# A nanobody against an Rrf2 family transcriptional regulator

The nanobody covers two short helical stretches and the neighbouring loops of its target, an Rrf2 family transcriptional regulator from the Patescibacteria group. This surface mixes aromatic and aliphatic side chains with lysines and exposed backbone. Every structure here is a computed model, and every binding outcome is a prediction drawn from such models, not a measurement.

Target sequence: MKEILKISSKTHHAVMMVSFLAGYKAKSATPTTLISKYLKLSQRYLEQVAKQLKKAGIIESYRGSAGGYRLKKKNVSMLDIIEAIEGPIKILHCVGGACNIRHKCPSKDIWPKMQKEITKSLSKIKIV

Starting nanobody: QVQLVQSGGGLVQAGGSLRLSCAASVRNAEIYVMGWYRQAPGKQRELVADIFPTGRTNYADSGKGRFTISRDNAKNTVYLQMNRLKPEDTAVYYCHALTYGKEPFDAWGQGTQVTVSS

Residues are numbered sequentially along each chain, not by an antibody scheme. Swaps are always in the binder. Each trial is built on and compared with the reference, the best design so far, which is initially the starting nanobody.

1. Is this binder improved by R56Q in CDR2? It appears not; predicted binding is about the same. R56 rests against target A22 and hydrogen-bonds to the backbone of target I127. The shorter, neutral glutamine only grazes target S19, A22 and G23, and binder T54 loses touch with target K25. These peripheral contacts seem dispensable, and the reference stays.

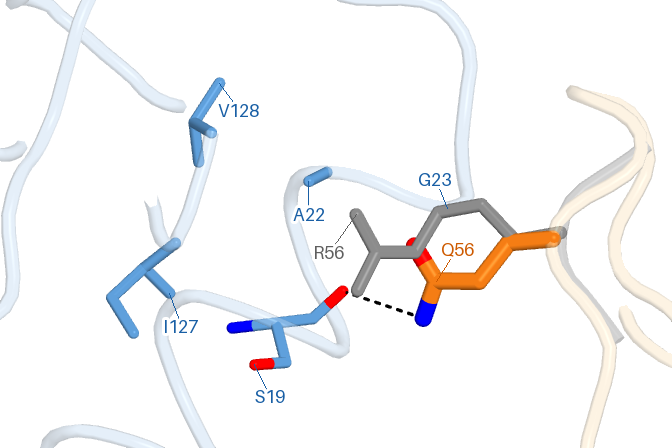
R56Q near target S19, A22, G23 and I127, with the old side chain gray, the new one orange and target residues blue. In every panel, a dashed line is a polar contact in that particular model; the text goes by what most predictions agree on, which may be fewer bonds.

2. Would D106Y in CDR3 leave binding unaffected? No, predicted binding drops sharply. D106 lies against target K37 and forms a salt bridge with it. Tyrosine removes the negative charge and adds a bulky ring, and the variant finds no reliable placement on the target. Either change could be responsible.

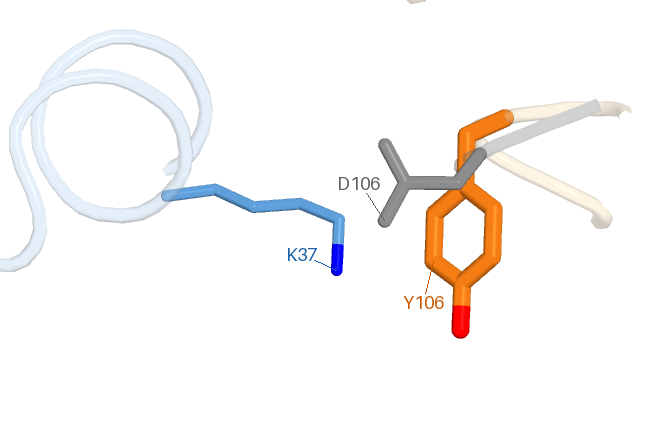
D106Y overlaid on the reference pose beside target K37.

3. How do E30T in CDR1 and P53Y and T54N in CDR2 affect affinity? Predicted affinity increases. Binder E30 has no lasting contact, whereas threonine there meets target Y24. P53 touches only target Y24; tyrosine reaches K25 too and adds a backbone hydrogen bond to G23, which proline, lacking an amide hydrogen, cannot donate. N54 keeps threonine's backbone bond to target G23, gives up Y24 and K25, and trades a second bond to G23 for one to the A22 backbone. The credit cannot be divided, and all three swaps enter the reference.

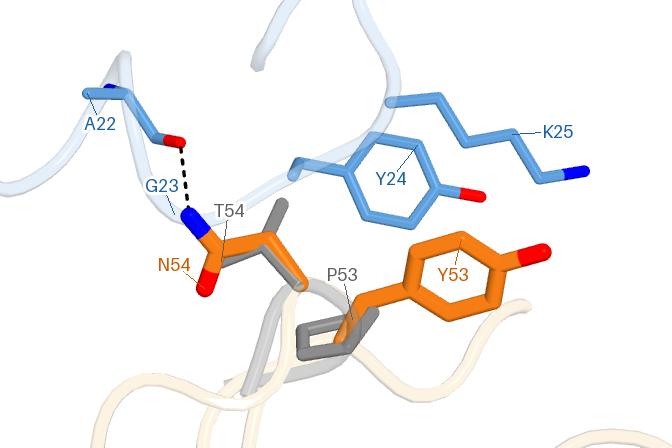
T54N and P53Y beside target A22, G23, Y24 and K25.

4. Is R56Q with T57A, both in CDR2, an upgrade? Yes, a predicted upgrade. In this reference R56 touches target S19 and hydrogen-bonds to its backbone, while glutamine only brushes it. Position 57 has no stable target contact before or after. The contacts do not explain the gain, and since R56Q was neutral in a different background, neither swap can be singled out. Both are carried forward.

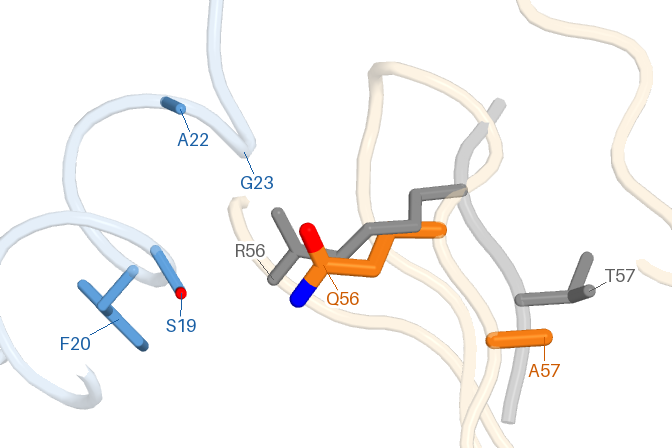
R56Q and T57A near target S19, F20, A22 and G23.

5. What is the expected outcome of F52S in CDR2 with Y100I in CDR3? Probably greatly diminished binding. F52 sits against target F20, G23 and Y38, and Y100 against target P31 and A66. With both rings replaced, the model yields no dependable complex. Lost hydrophobic surface is a plausible cause, though the two swaps are not separated here.

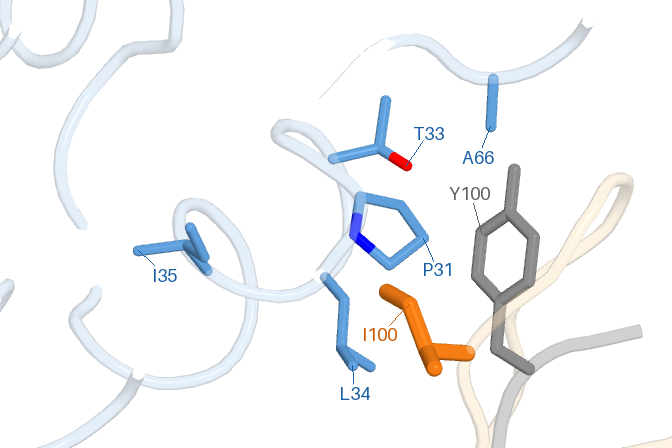
Y100I overlaid on the reference pose near target P31, T33, L34 and A66.

6. Is the binder improved by I31V and Y32E in CDR1 with D106E in CDR3? It appears not; predicted binding is far worse, with no convincing pose. In the reference, I31 skims target Y24, Y32 lies against target Y24 and L34, and D106 pairs with target K37. Putting a charge on the greasy patch under Y32 is a likely cost, but the longer acid at 106 or the smaller side chain at 31 may contribute.

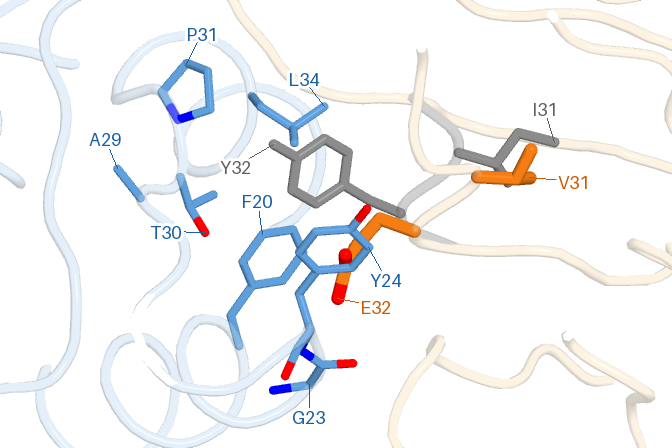
Y32E and I31V overlaid on the reference pose near target Y24, P31 and L34.

7. Would D50N in CDR2 with Y100L in CDR3 leave binding unaffected? No, predicted binding drops. N50 preserves the hydrogen bond to target Y38 but lacks aspartate's charge. L100 still meets target P31 but no longer reaches A66, and binder P104 loses contact with target K37. Looser CDR3 packing or a weaker, uncharged hydrogen bond could each account for the decline.

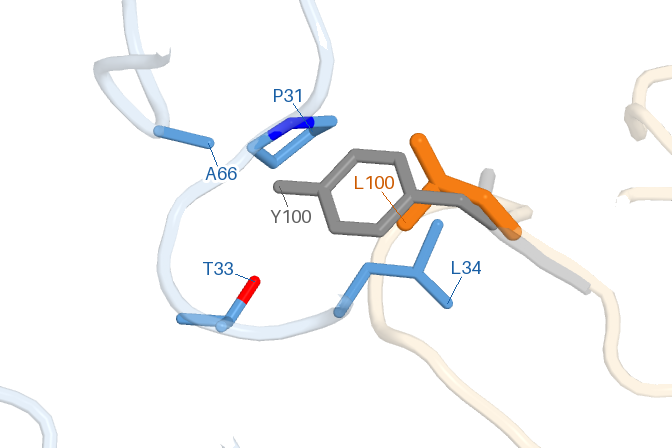
Y100L near target P31, T33, L34 and A66.

8. How does P104A in CDR3 affect affinity? It has no discernible effect on predicted affinity. Proline touches target T33, L34 and K37. Alanine keeps the first two, while binder D106 gains packing against K37. A small nonpolar side chain seems sufficient, but with no gain, the reference keeps proline.

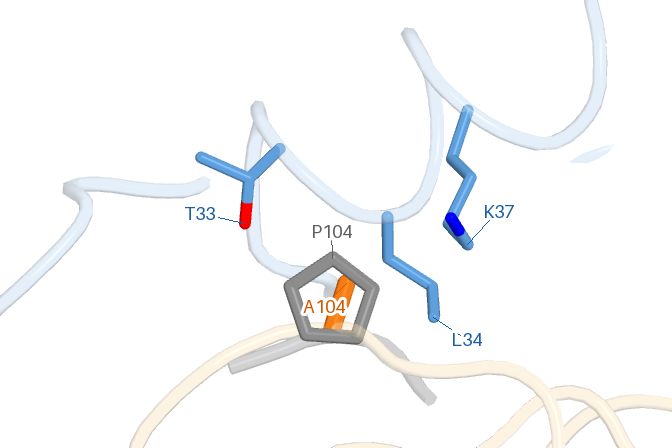
P104A beside target T33, L34 and K37.

9. Is N54H in CDR2 an upgrade? No, a large predicted downgrade. N54 hydrogen-bonds to the backbone of target A22 and G23. Histidine instead lies against target Y24 and K25 and bonds to the K25 backbone, and binder Y53 loses its own backbone bond to G23. The larger ring seems to pull the loop off the end of this helix, and its new contacts do not compensate.

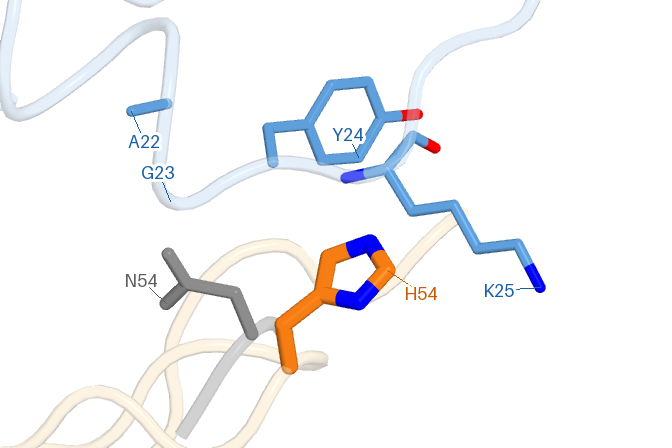
N54H beside target A22, G23, Y24 and K25.

10. What is the expected outcome of D50Y in CDR2? Probably much weaker binding. D50 hydrogen-bonds to target Y38, and with tyrosine in its place no trustworthy pose emerges. A large ring probably crowds a spot suited to a short polar partner for the Y38 hydroxyl.

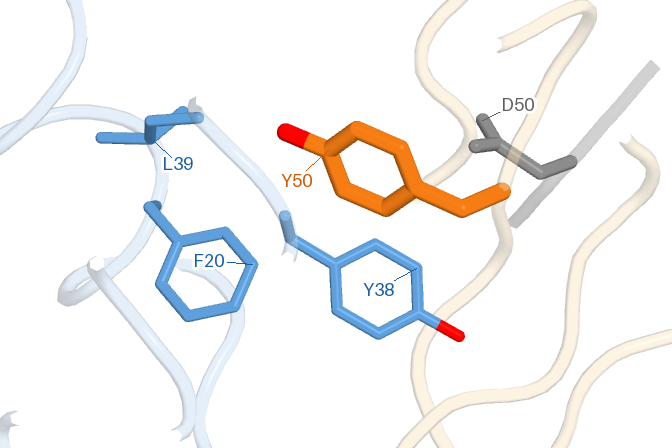
D50Y near target F20, Y38 and L39.

11. Is the binder improved by F52L in CDR2? It appears so; predicted binding rises. Leucine keeps phenylalanine's contacts with target F20 and G23 but gives up Y38. Elsewhere, binder Y32 gains target P31, binder V33 gains target F20, and binder Y100 gains target L34. A smaller hydrophobic side chain may let the surrounding loops settle closer. L52 joins the reference.

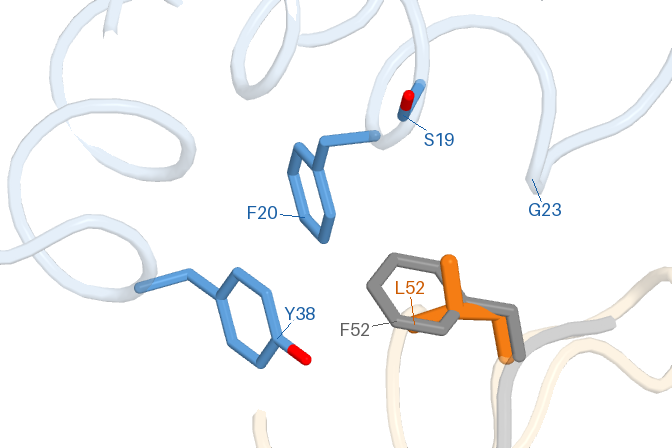
F52L beside target S19, F20, G23 and Y38.

12. Would T30R in CDR1 with Y53P in CDR2 leave binding unaffected? No, predicted binding falls. Binder T30 touches target Y24, whereas arginine holds no lasting contact. Proline at 53 keeps target Y24 but loses K25 and the backbone bond to G23. This undoes contacts gained in trial 3, supporting their joint value without showing which position matters more.

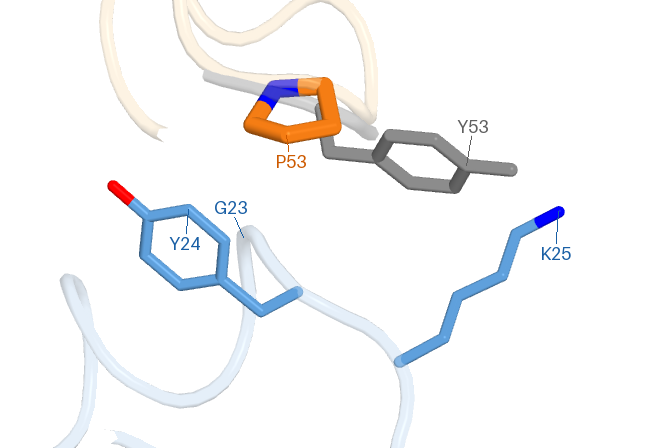
Y53P beside target G23, Y24 and K25.

13. How does L98R in CDR3 affect affinity? Predicted affinity decreases steeply. L98 nestles among target L34, K37 and Y38, and the arginine variant has no reliable docking position. A long, positively charged side chain probably suits neither this largely nonpolar niche nor the adjacent lysine.

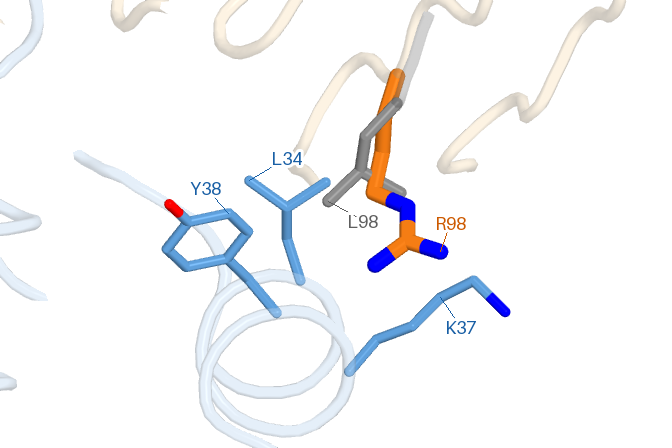
L98R overlaid on the reference pose among target L34, K37 and Y38.

14. Is Y32F in CDR1 an upgrade? No, the prediction is more of a sidegrade. Both rings lie against target Y24, T30, P31 and L34. The ring evidently does the work, with little help from the hydroxyl. The reference retains tyrosine.

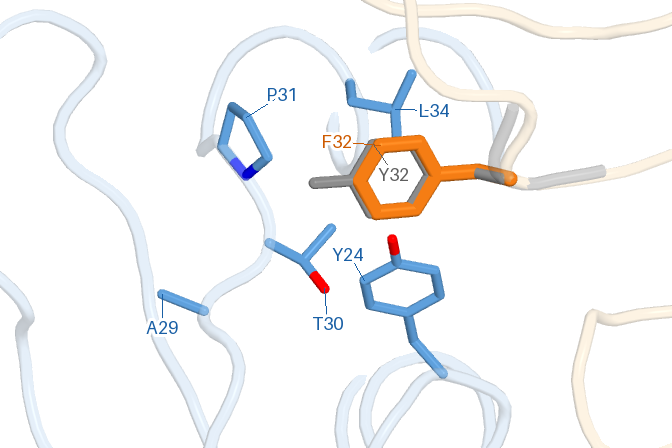
Y32F among target Y24, T30, P31 and L34.

15. What is the expected outcome of L52S in CDR2? Probably a severe loss of binding. Serine still touches target G23 and adds a hydrogen bond to its backbone, but loses leucine's contact with F20. Binder Y53 also loses target Y24, and binder N58 its hydrogen bond to target Y38. Since phenylalanine and leucine both fare much better, this position seems to need hydrophobic bulk that a polar bond cannot replace.

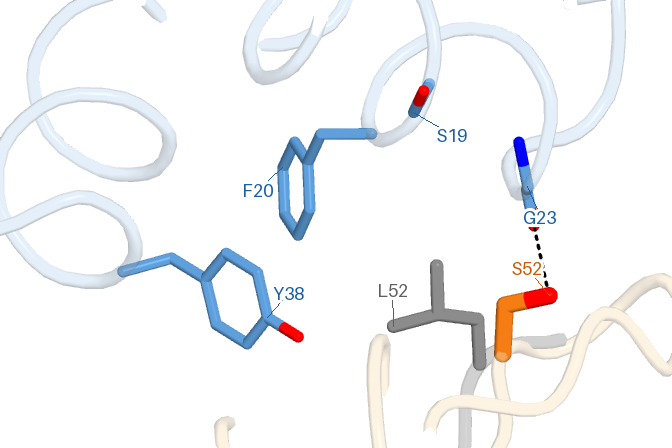
L52S beside target S19, F20, G23 and Y38.

16. Is the binder improved by Y53M in CDR2 with L98R in CDR3? It appears not; predicted binding is far worse, and no credible complex forms in the model. The swaps remove the ring lying on target Y24 and K25 and put a charge among target L34, K37 and Y38. L98R alone does comparable harm, so this says little about methionine at 53.

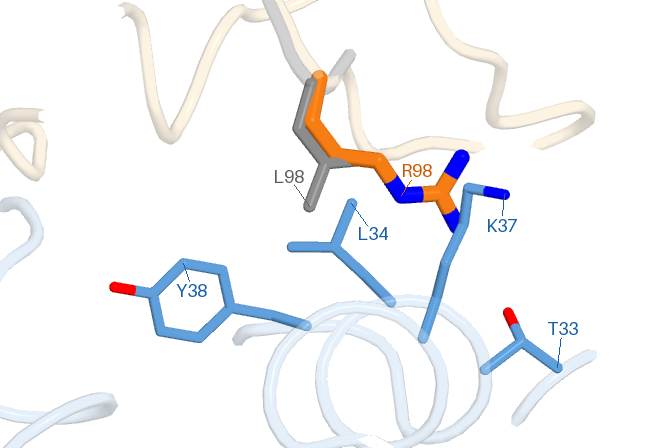
L98R overlaid on the reference pose near target T33, L34, K37 and Y38.

17. Would Y53Q and N54D in CDR2 with L98S in CDR3 leave binding unaffected? No, predicted binding drops heavily, and the pose is uncertain. Y53 and N54 hold the target's A22 to K25 stretch, while L98 fills the niche by target L34, K37 and Y38. Losing the ring, placing an acid near backbone carbonyls and shrinking the leucine could each hurt, and their effects cannot be separated.

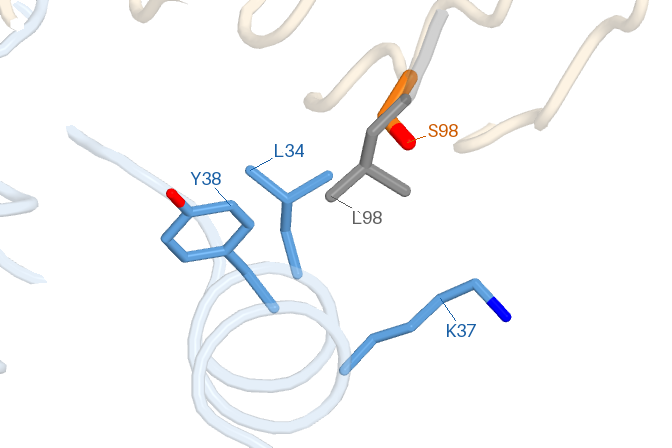
L98S overlaid on the reference pose among target L34, K37 and Y38.

18. How does D106A in CDR3 affect affinity? Predicted affinity decreases greatly. The salt bridge to target K37 disappears, and alanine makes no stable contact. Binder Y32 also loses target P31, and binder Y100 loses target L34. Because small alanine and large tyrosine both do badly, the charge pair probably anchors this side of the interface.

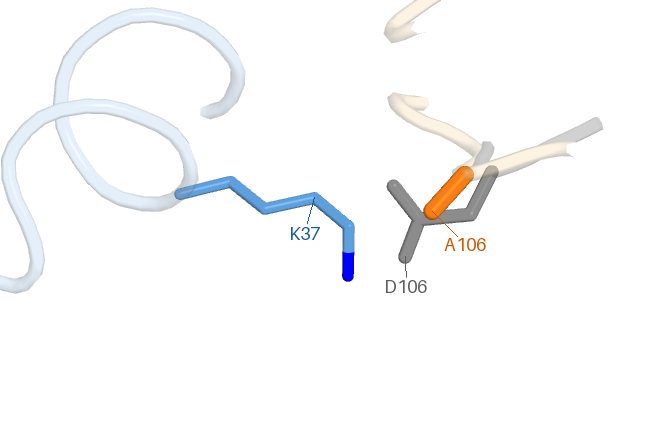
D106A beside target K37.

The best design overall comes from trial 11 and carries E30T, F52L, P53Y, T54N, R56Q and T57A. It is predicted to bind far better than the starting nanobody, with a confidently modelled interface.

Final nanobody: QVQLVQSGGGLVQAGGSLRLSCAASVRNATIYVMGWYRQAPGKQRELVADILYNGQANYADSGKGRFTISRDNAKNTVYLQMNRLKPEDTAVYYCHALTYGKEPFDAWGQGTQVTVSS

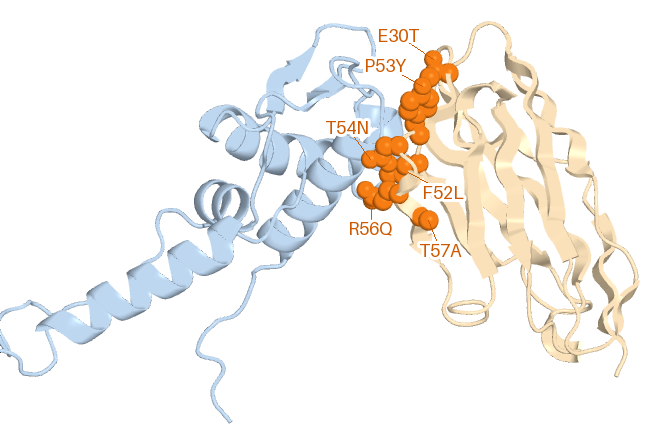
The final complex, with the target pale blue, the binder pale orange and side chains that differ from the start as orange spheres.

What does this target want from a binder? The predictions favor nonpolar cover for its exposed hydrophobic surface: leucine at binder 52 against target F20 and G23, leucine at 98 among target L34, K37 and Y38, and an aromatic ring at 32 over target Y24, P31 and L34. Tyrosine at 100 and a small nonpolar residue at 104 extend that cover, though position 100 is never changed alone.

They also favor a few well-placed polar partners: aspartate at binder 106 for target K37, D50 and N58 for target Y38, and compact N54 for the backbone of target A22 and G23. Binder Y53 and T30, supported only by combined swaps, add contact around target Y24. The predictions argue against serine at 52, arginine at 98, bulky rings at 50 or 54, and loss of the acid at 106. Charge at 32 is suspect too, although it appears only alongside other swaps.